Student: The target is a MerR family transcriptional regulator from Eubacteriales: MKNFRENEIIKLTVSQFAKLHNVNKRTLHYYDEIGIFSPDYKGENGYRYYDYMQGVDFEYIKMLKELNMGLDEIKRYIDNPNEEDFKEIAEVKIKEIDQEIRTLNRRREVLEDKLNKLNKCDDLRKKNSVKVIECEEQKFFYTPFKFEDDDLKQLISHIKDVWTVDEYCKGIGSFISVDKIQRGEFEEYDGLFIEMLDDMESKNTKNTIIKPKGKYICAYHMGDWDTLPDFYDEIVEYAEENNLTLVGYSFEIGMNDFAISDMEDYITQIMIRVEENNINSVK

The starting minibinder is: MSREELRKQFIRFILHPDQQRVFLYLLQMTDQILELKKENGMTNEEFDQAVLDLFREVFKQLPDVPKELMLFMFELFIDVFRAADEADADDDDN

Folding the sequences together gives this model.
Amino acid sequence: MKNFRENEIIKLTVSQFAKLHNVNKRTLHYYDEIGIFSPDYKGENGYRYYDYMQGVDFEYIKMLKELNMGLDEIKRYIDNPNEEDFKEIAEVKIKEIDQEIRTLNRRREVLEDKLNKLNKCDDLRKKNSVKVIECEEQKFFYTPFKFEDDDLKQLISHIKDVWTVDEYCKGIGSFISVDKIQRGEFEEYDGLFIEMLDDMESKNTKNTIIKPKGKYICAYHMGDWDTLPDFYDEIVEYAEENNLTLVGYSFEIGMNDFAISDMEDYITQIMIRVEENNINSVK
Amino acid sequence: MSREELRKQFIRFILHPDQQRVFLYLLQMTDQILELKKENGMTNEEFDQAVLDLFREVFKQLPDVPKELMLFMFELFIDVFRAADEADADDDDN
């Protein structure tokens, strides 16, 4: 009645099983070696054969691997599967995955910020720019300067404890009061600042400075910082010519520091809040 | 250099874009050496020497930065990180 080889219908060679389950033969050999998954049959010729139904168990192991389980964890779990052990494993893996997502999101935010800054640099190299723009409110982490040894130790300690590596990657800026700018006093800046990452906005509100909503002079300085004071004279003159009063602080941040090898190519963004003088009172 | 001038040059180092990256790197590496000190039972003298070696290797690539500034920064770092180490030891006594 039947002249089938029964083994050919229900038994698979390593090559056939690997192809059916889209896996490398070396993986199947390794799983057999470590005892996680083995062929049910070894034939007279020394060949390894899998039962077709072993595919159910294999796809389950594959799924557990896709859930970030290590082979040792899988081996221990599949010997005695139960709901409580699976819940414990799943809770741990979900937390691990959530942390990886947070890390990847922070990296994406930093790269997007740097790309946006570099794209602005391409336009800025064609002409210098001093203009008035509208800005939304922005929070920064900040640390003020003082010029004593204990103050410098507090600065280092603050940067070490408060600012994360990802926040450092967005870049460190500096700020200086308009009063110092107008007096030409560029020897003592008022502090450092760093932009907050989206997921860090509730962190350490005590060391936060507010860049208020309003009108700002947005200017871009090209080259080494030794010419920056002369550029501030141009900004002060621009403000006078346009009936604007400079208010508060100038915020300085590098636009391309991570992508240059010569300070002559350096671009500094300068943002200073302004108020219109009395142009409306003349009407 | 006077100590006042060293303090001003340290601030300029932190603000300079190329040197700022070096400053942040030194913070990260010194923190890693402190973790090794805790794990391996390193003495304070061994920690100080490891950090000094780090500073010397890094500043070989910054020949324009005065040796006095490097040593000033090293002293500030040692004072800060040793204070942090002592605070961590008190917390571990929980």
């Amino acid at each position: 009645m039947k002249n089938f080889r029964e083994n050919e219908i229900i038994k698979l060679t390593v090559s056939q099983f690997a192809k059916l389950h889209n896996v490398n033969k070396r993986t199947l050999h390794y799983y057999d070696e470590i005892g996680i998954f083995s062929p049910d049959y070894k034939g007279e010729n020394g060949y390894r054969y899998y039962d077709y139904m072993q595919g159910v168990d294999f796809e389950y192991i594959k799924m557990l691997k896709e859930l970030n389980m290590g082979l040792d964890e899988i081996k221990r779990y599949i010997d005695n599967p139960n709901e409580e052990d699976f819940k414990e494993i799943a809770e741990v893996k979900i937390k691990e995955i959530d942390q990886e997502i947070r890390t990847l999101n922070r990296r994406r935010e930093v790269l997007e910020d740097k790309l946006n800054k570099l794209n602005k640099c391409d336009d800025l190299r064609k002409k210098n720019s001093v203009k008035v723009i509208e800005c939304e409110e922005q929070k920064f982490f900040y640390t003020p300067f003082k010029f004593e040894d204990d103050d410098l130790k507090q600065l280092i300690s603050h940067i070490k404890d408060v600012w994360t590596v990802d926040e450092y990657c967005k870049g460190i800026g500096s700020f200086i009061s308009v009063d110092k700018i107008q007096r030409g006093e560029f020897e003592e800046y008022d502090g450092l600042f760093i932009e907050m990452l989206d997921d860090m906005e509730s962190k350490n509100t005590k060391n936060t400075i507010i860049k208020p909503k309003g009108k700002y002079i947005c200017a871009y300085h090209m080259g080494d910082w030794d010419t920056l004071p002369d550029f501030y004279d141009e900004i002060v003159e621009y403000a006078e010519e346009n009936n604007l009063t400079l208010v508060g602080y100038s915020f300085e941040i590098g636009m391309n520091d991570f992508a240059i090898s010569d300070m002559e190519d350096y671009i500094t963004q300068i943002m200073i809040r302004v108020e219109e003088n009395n142009i409306n009172s003349v009407k | 250099m006077s100590r006042e001038e060293l303090r001003k040059q340290f601030i300029r180092f932190i603000l300079h874009p190329d040197q700022q990256r070096v400053f942040l790197y030194l913070l990260q590496m010194t923190d890693q050496i402190l973790e090794l000190k805790k794990e391996n039972g390193m003495t304070n003298e061994e920690f100080d020497q490891a950090v000094l070696d780090l500073f010397r290797e890094v500043f070989k690539q910054l020949p324009d930065v005065p040796k006095e500034l490097m040593l000033f920064m090293f002293e500030l770092f040692i004072d800060v990180f040793r204070a942090a180490d002592e605070a961590d030891a008190d917390d571990d006594d929980n």

None of these binders has been made or assayed, so all structures and outcomes are predictions.

What do the binder swaps L24K and L27F do?

Tutor: Leu24 rests on the target's Ile172, and Leu27 on its Ile159. Predicted affinity decreases, so the start remains the baseline. Phe27 reaches target Ile156, Ile159 and Lys160, but Lys24 only grazes target Cys169. Lost hydrophobic packing on Ile172 may be the cost, though either swap could be responsible.

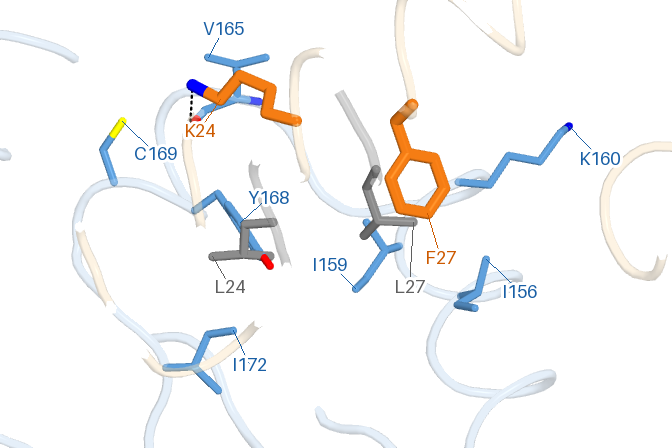
L24K and L27F near target Ile156, Ile159, Lys160 and Ile172, with old side chains gray, new ones orange and target residues blue. Throughout, dashed lines are the polar contacts of just the one model drawn; the text counts only contacts that most of the models share.

Student: What about F81W?

Tutor: Phe81, in the binder's fourth helix, lies against target Lys160. Predicted affinity holds level, and phenylalanine stays. Tryptophan also reaches target Ile156, apparently adding little.

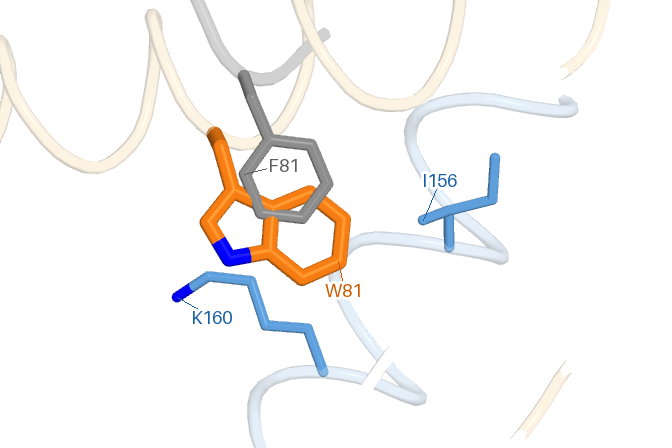
F81W beside target Ile156 and Lys160.

Student: And R7H, in the first helix?

Tutor: Arg7 hydrogen-bonds to the target's Phe147 backbone, forms a salt bridge with its Asp149 and touches its Glu148 and Leu152. With predicted affinity about the same, the baseline stands. Histidine hydrogen-bonds to Asp149 and the Phe147 and Glu148 backbones, perhaps offsetting the lost bridge.

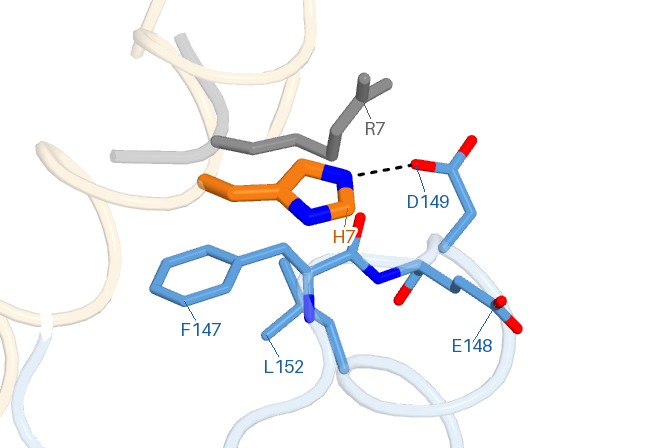
R7H with target Phe147, Glu148, Asp149 and Leu152.

Student: How do H16I and V80Y fare together?

Tutor: His16, in a binder loop, touches target Trp225 and Met263, while Val80 meets target Lys153, Ile156 and Ser157. The pair decreases predicted affinity and is dropped. Ile16 keeps the same partners, while Tyr80 leaves Lys153 and hydrogen-bonds to target Asp161. Tyrosine may be too bulky here, but its effect is not isolated.

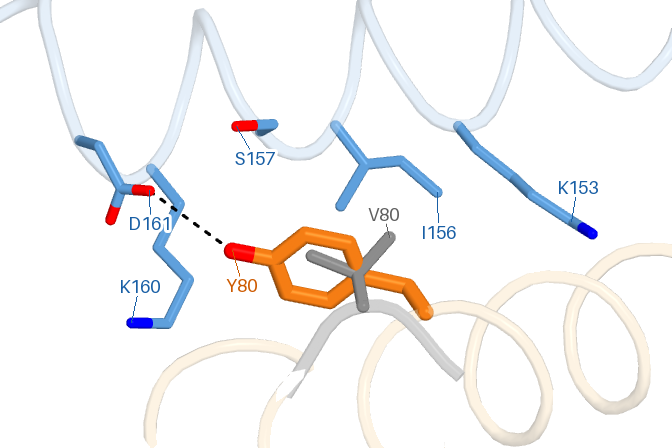
V80Y among target Lys153, Ile156, Ser157, Lys160 and Asp161.

Student: What happens with L15S?

Tutor: Leu15 sits against target Phe145, Ser174, Leu192 and Trp225. Predicted affinity increases, making this the baseline. Ser15 touches target Tyr189 and Trp225, binder Ile14 takes up Phe145, and binder Asp18 reaches target Met263. A smaller side chain may let the binder settle differently, even though its salt bridges to target Asp149 disappear.

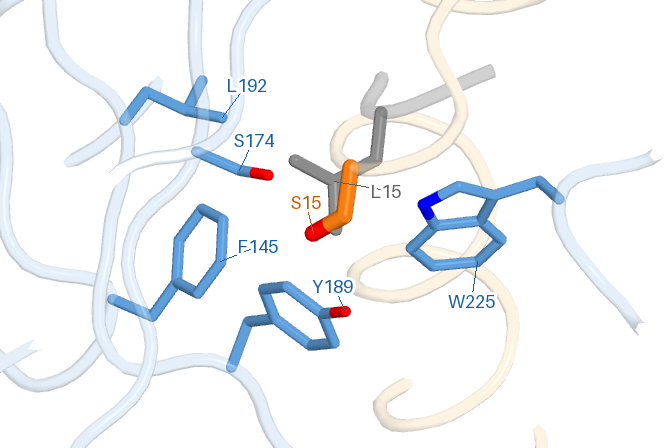
L15S among target Phe145, Ser174, Tyr189, Leu192 and Trp225.

Student: And D18F?

Tutor: Asp18, in the binder's second helix, touches just target Met263. This step increases predicted affinity, and Phe18 joins the baseline. Its ring spreads across target Asp257, Ile260 and Met263, probably burying hydrophobic surface while removing a negative charge near Asp257.

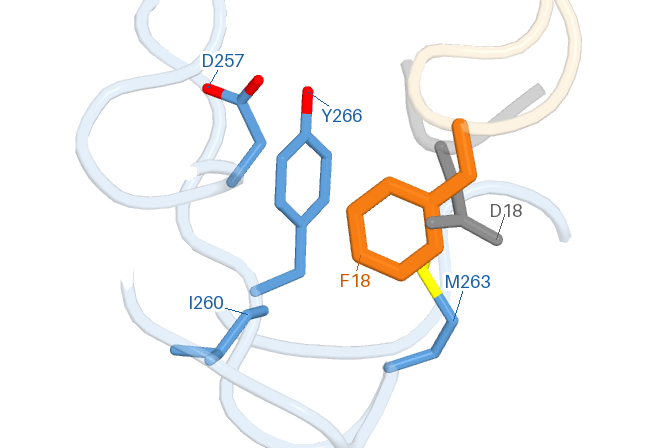
D18F beside target Asp257, Ile260, Met263 and Tyr266.

Student: What does H16N do?

Tutor: His16 still leans on target Trp225 and Met263. Predicted affinity scarcely moves, so histidine stays. Asparagine keeps only Trp225, suggesting that the Met263 contact from this position matters little.

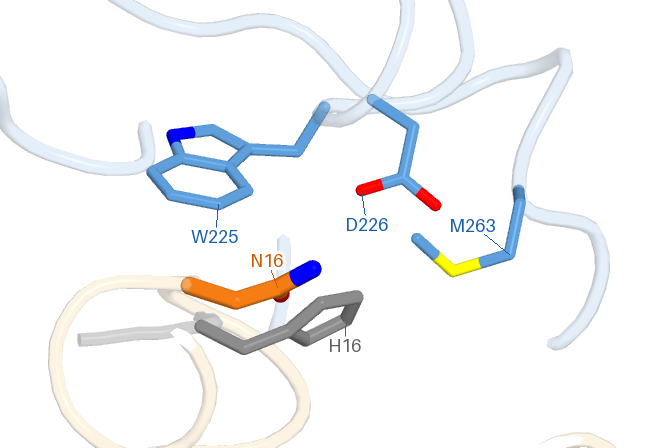
H16N near target Trp225, Asp226 and Met263.

Student: What about S15L?

Tutor: Ser15 lies against target Tyr189 and Trp225. Restoring leucine decreases predicted affinity, so serine is retained. Leucine regains target Ser174 and Leu192, but binder Arg7 loses its salt bridge to target Glu188, and binder Arg12 its bridge to target Asp226. Size here again seems to influence how the helix sits.

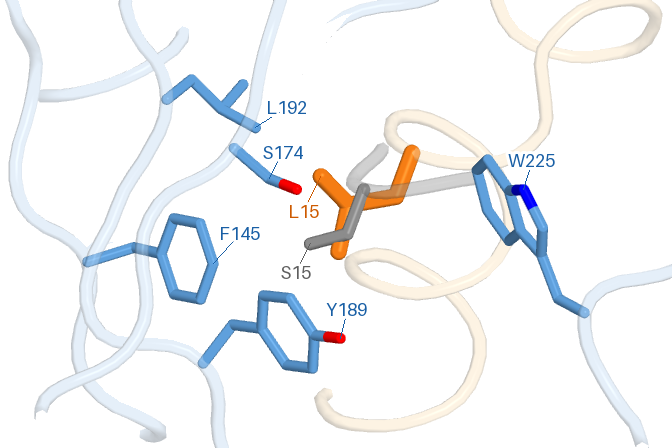
S15L among target Ser174, Tyr189, Leu192 and Trp225.

Student: How about Q9M with Q20R?

Tutor: Gln9 has no lasting contact with the target, and Gln20 touches target Ile172. Predicted affinity increases, and both swaps enter the baseline. Arg20 hydrogen-bonds to the Ile172 backbone and lies along target Ile172 and Leu192. Met9 still has no steady partner, so arginine's reach is the likelier explanation, though the effects are not separated.

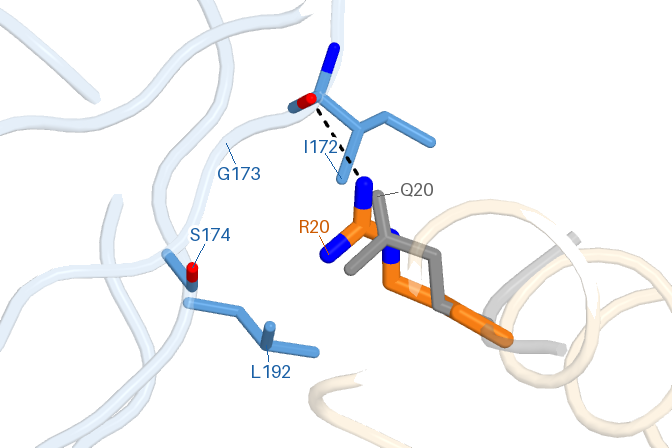
Q20R beside target Ile172, Gly173, Ser174 and Leu192.

Student: And F81W on this baseline?

Tutor: Phe81 still rests on target Lys160. Again predicted affinity is essentially unchanged, and the swap is left out. Tryptophan adds target Ile156 as before, but the smaller ring seems sufficient.

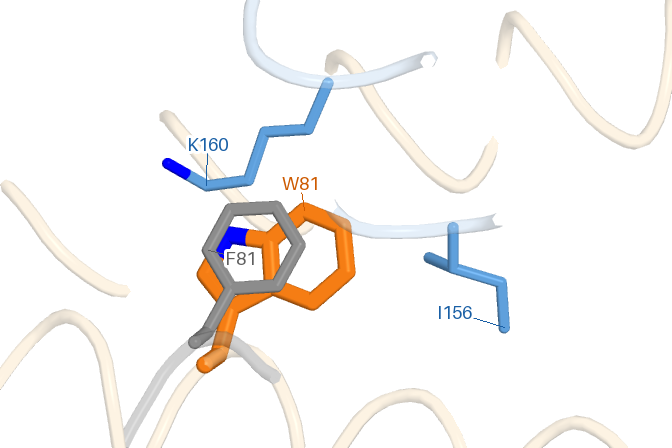
F81W with target Ile156 and Lys160.

Student: What do R7K and V80T do?

Tutor: Arg7 now forms salt bridges with target Asp151 and Glu188 and touches target Leu152. Val80 meets target Lys153, Ile156 and Ser157. Predicted affinity decreases, so neither swap is kept. Lys7 pairs with target Asp150 instead, Thr80 loses Lys153, and binder Asp79 loses its bridge to that lysine. Either the altered charge pairing or a polar hydroxyl near Ile156 could be responsible.

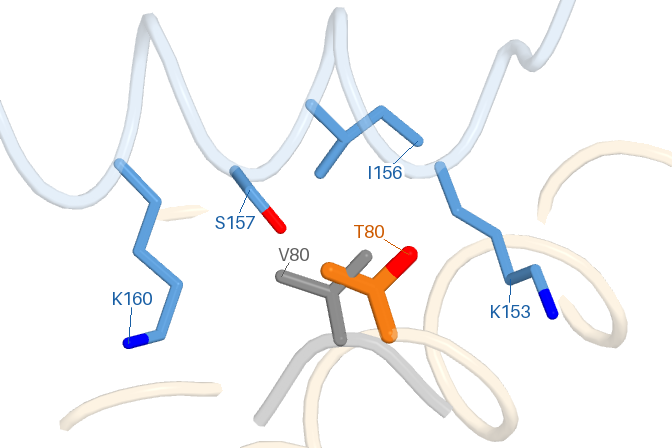
V80T near target Lys153, Ile156, Ser157 and Lys160.

Student: And F77I?

Tutor: Phe77 presses against target Ile156. The swap decreases predicted affinity and is discarded. Isoleucine hardly reaches Ile156, so being hydrophobic is probably not enough without the ring's length.

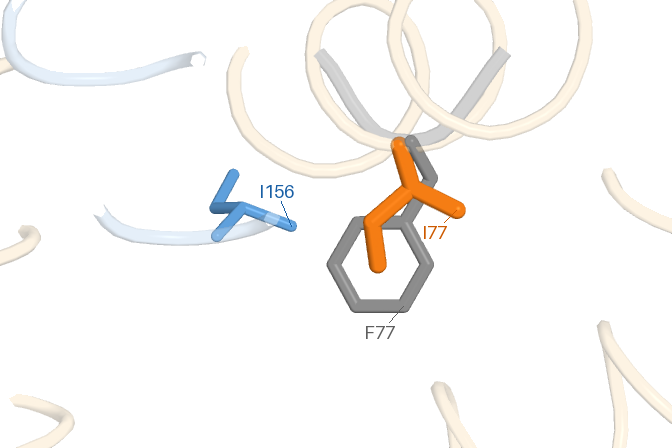
F77I beside target Ile156.

Student: What if R12T accompanies F81W?

Tutor: Arg12 lies on target Trp225 and pairs with target Asp226, while Phe81 meets target Lys160. Predicted affinity stays comparable, and the baseline stands. Thr12 keeps Trp225 without the salt bridge, and Trp81 adds target Ile156. Since F81W alone is neutral, that bridge looks dispensable.

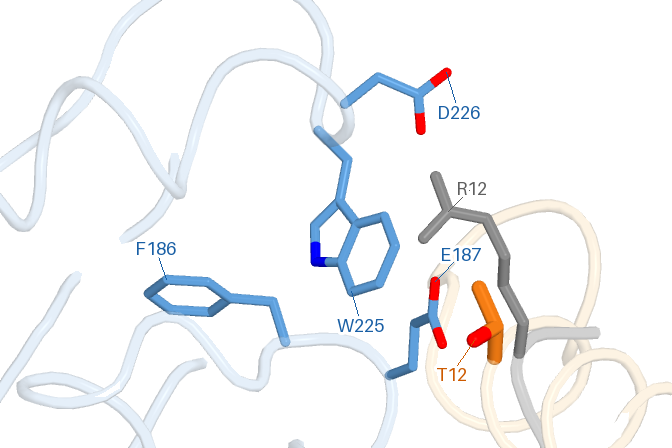
R12T near target Phe186, Glu187, Trp225 and Asp226.

Student: How does L76I fare?

Tutor: Leu76 nestles among target Leu152, Lys153 and Ile156. There is a decrease in predicted affinity, so leucine stays. Isoleucine touches the same residues, and the contacts do not explain the result.

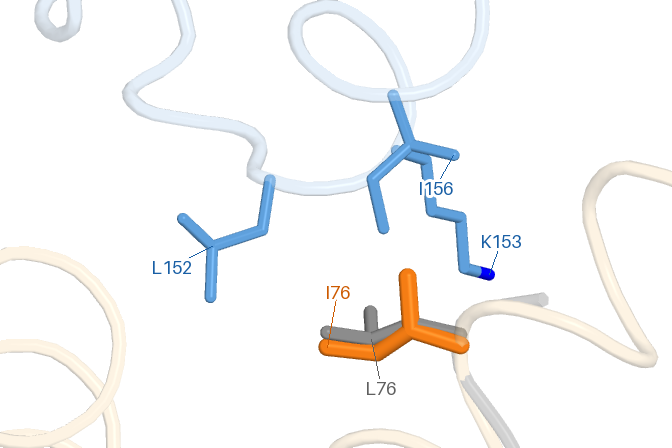
L76I among target Leu152, Lys153 and Ile156.

Student: What about R20Q with F81L?

Tutor: Arg20 engages target Ile172 and Leu192, and Phe81 covers target Lys160. Predicted affinity decreases sharply, and both swaps are dropped. Gln20 gives up the backbone hydrogen bond and Leu192, Leu81 merely brushes Lys160, and binder Leu27 leaves target Ile159. Both swaps plausibly contribute, in unknown shares.

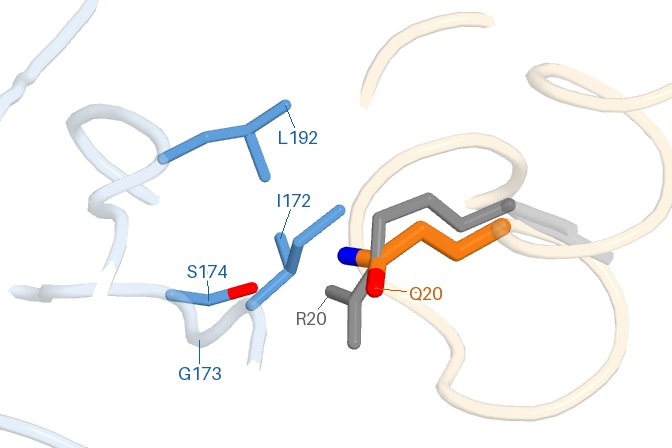
R20Q beside target Ile172, Gly173, Ser174 and Leu192.

Student: And R21K?

Tutor: Arg21 only skims target Asp257. The step makes no real difference to predicted affinity, so arginine remains. Lysine forms a salt bridge with Asp257, whose benefit may be offset by the cost of shedding water.

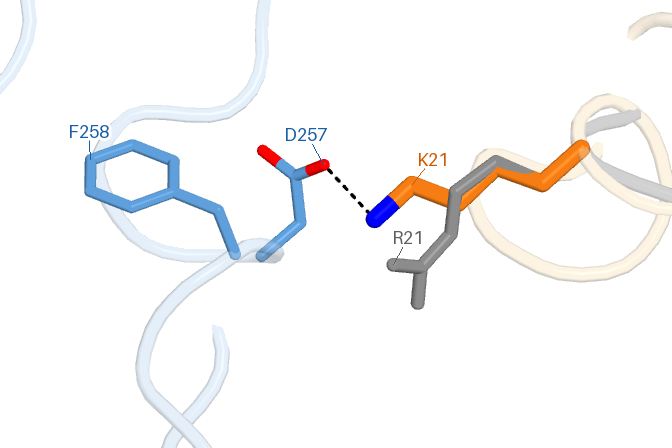
R21K near target Asp257 and Phe258.

Student: What happens with R7M and F81D?

Tutor: Arg7 pairs with target Asp151 and Glu188, and Phe81 lies along target Lys160. A large decrease in predicted affinity leaves the baseline in place. Met7 touches target Phe147 and Leu152 but cannot form salt bridges, while Asp81 gains one with Lys160. That pairing apparently cannot make up for losing the ring, the arginine or both.

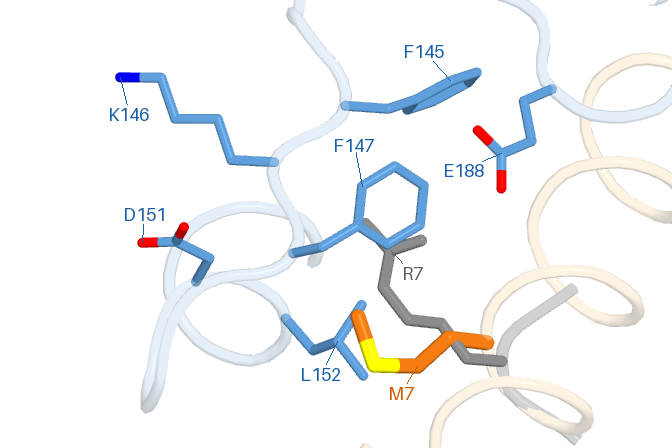
R7M among target Phe147, Asp151, Leu152 and Glu188.

Student: Which design is best overall?

Tutor: The one carrying Q9M, L15S, D18F and Q20R, which has a confidently modelled interface and a large increase in predicted affinity over the start: MSREELRKMFIRFISHPFQRRVFLYLLQMTDQILELKKENGMTNEEFDQAVLDLFREVFKQLPDVPKELMLFMFELFIDVFRAADEADADDDDN

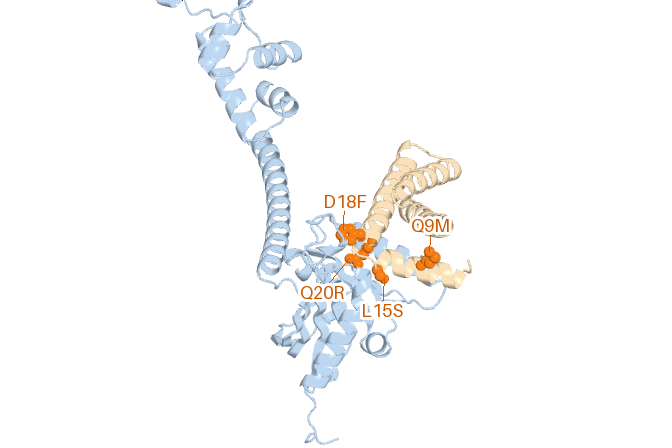
The final complex, with the target pale blue, the binder pale orange and side chains changed from the start as orange spheres.

Student: What does this target want from a binder?

Tutor: The predictions favor hydrophobic cover over the target helix bearing Leu152, Ile156, Ile159 and Lys160, supplied by binder Phe10, Phe23, Leu27, Phe72, Leu76, Phe77, Val80 and Phe81. Shape counts: leucine at 76 and phenylalanine at 77 each outperform isoleucine, while 81 accepts phenylalanine or tryptophan.

Elsewhere on the binder, they favor a small serine at 15 beside target Trp225, and an aromatic ring at 18 against target Ile260 and Met263. They also favor arginine at 20 reaching the target's Ile172 backbone, although that evidence comes from paired swaps. Position 7 suits arginine near the target's acidic residues, with histidine comparable in the starting design. Positions 12, 16 and 21 tolerate the polar replacements tried.

The predictions argue against leucine at 15, aspartate at 18 and isoleucine at 76 or 77. With less certainty about individual blame, they disfavor lysine or methionine at 7, H16I with V80Y, L24K with L27F, threonine at 80 and removing the ring at 81. An extra contact or salt bridge does not by itself ensure higher predicted affinity.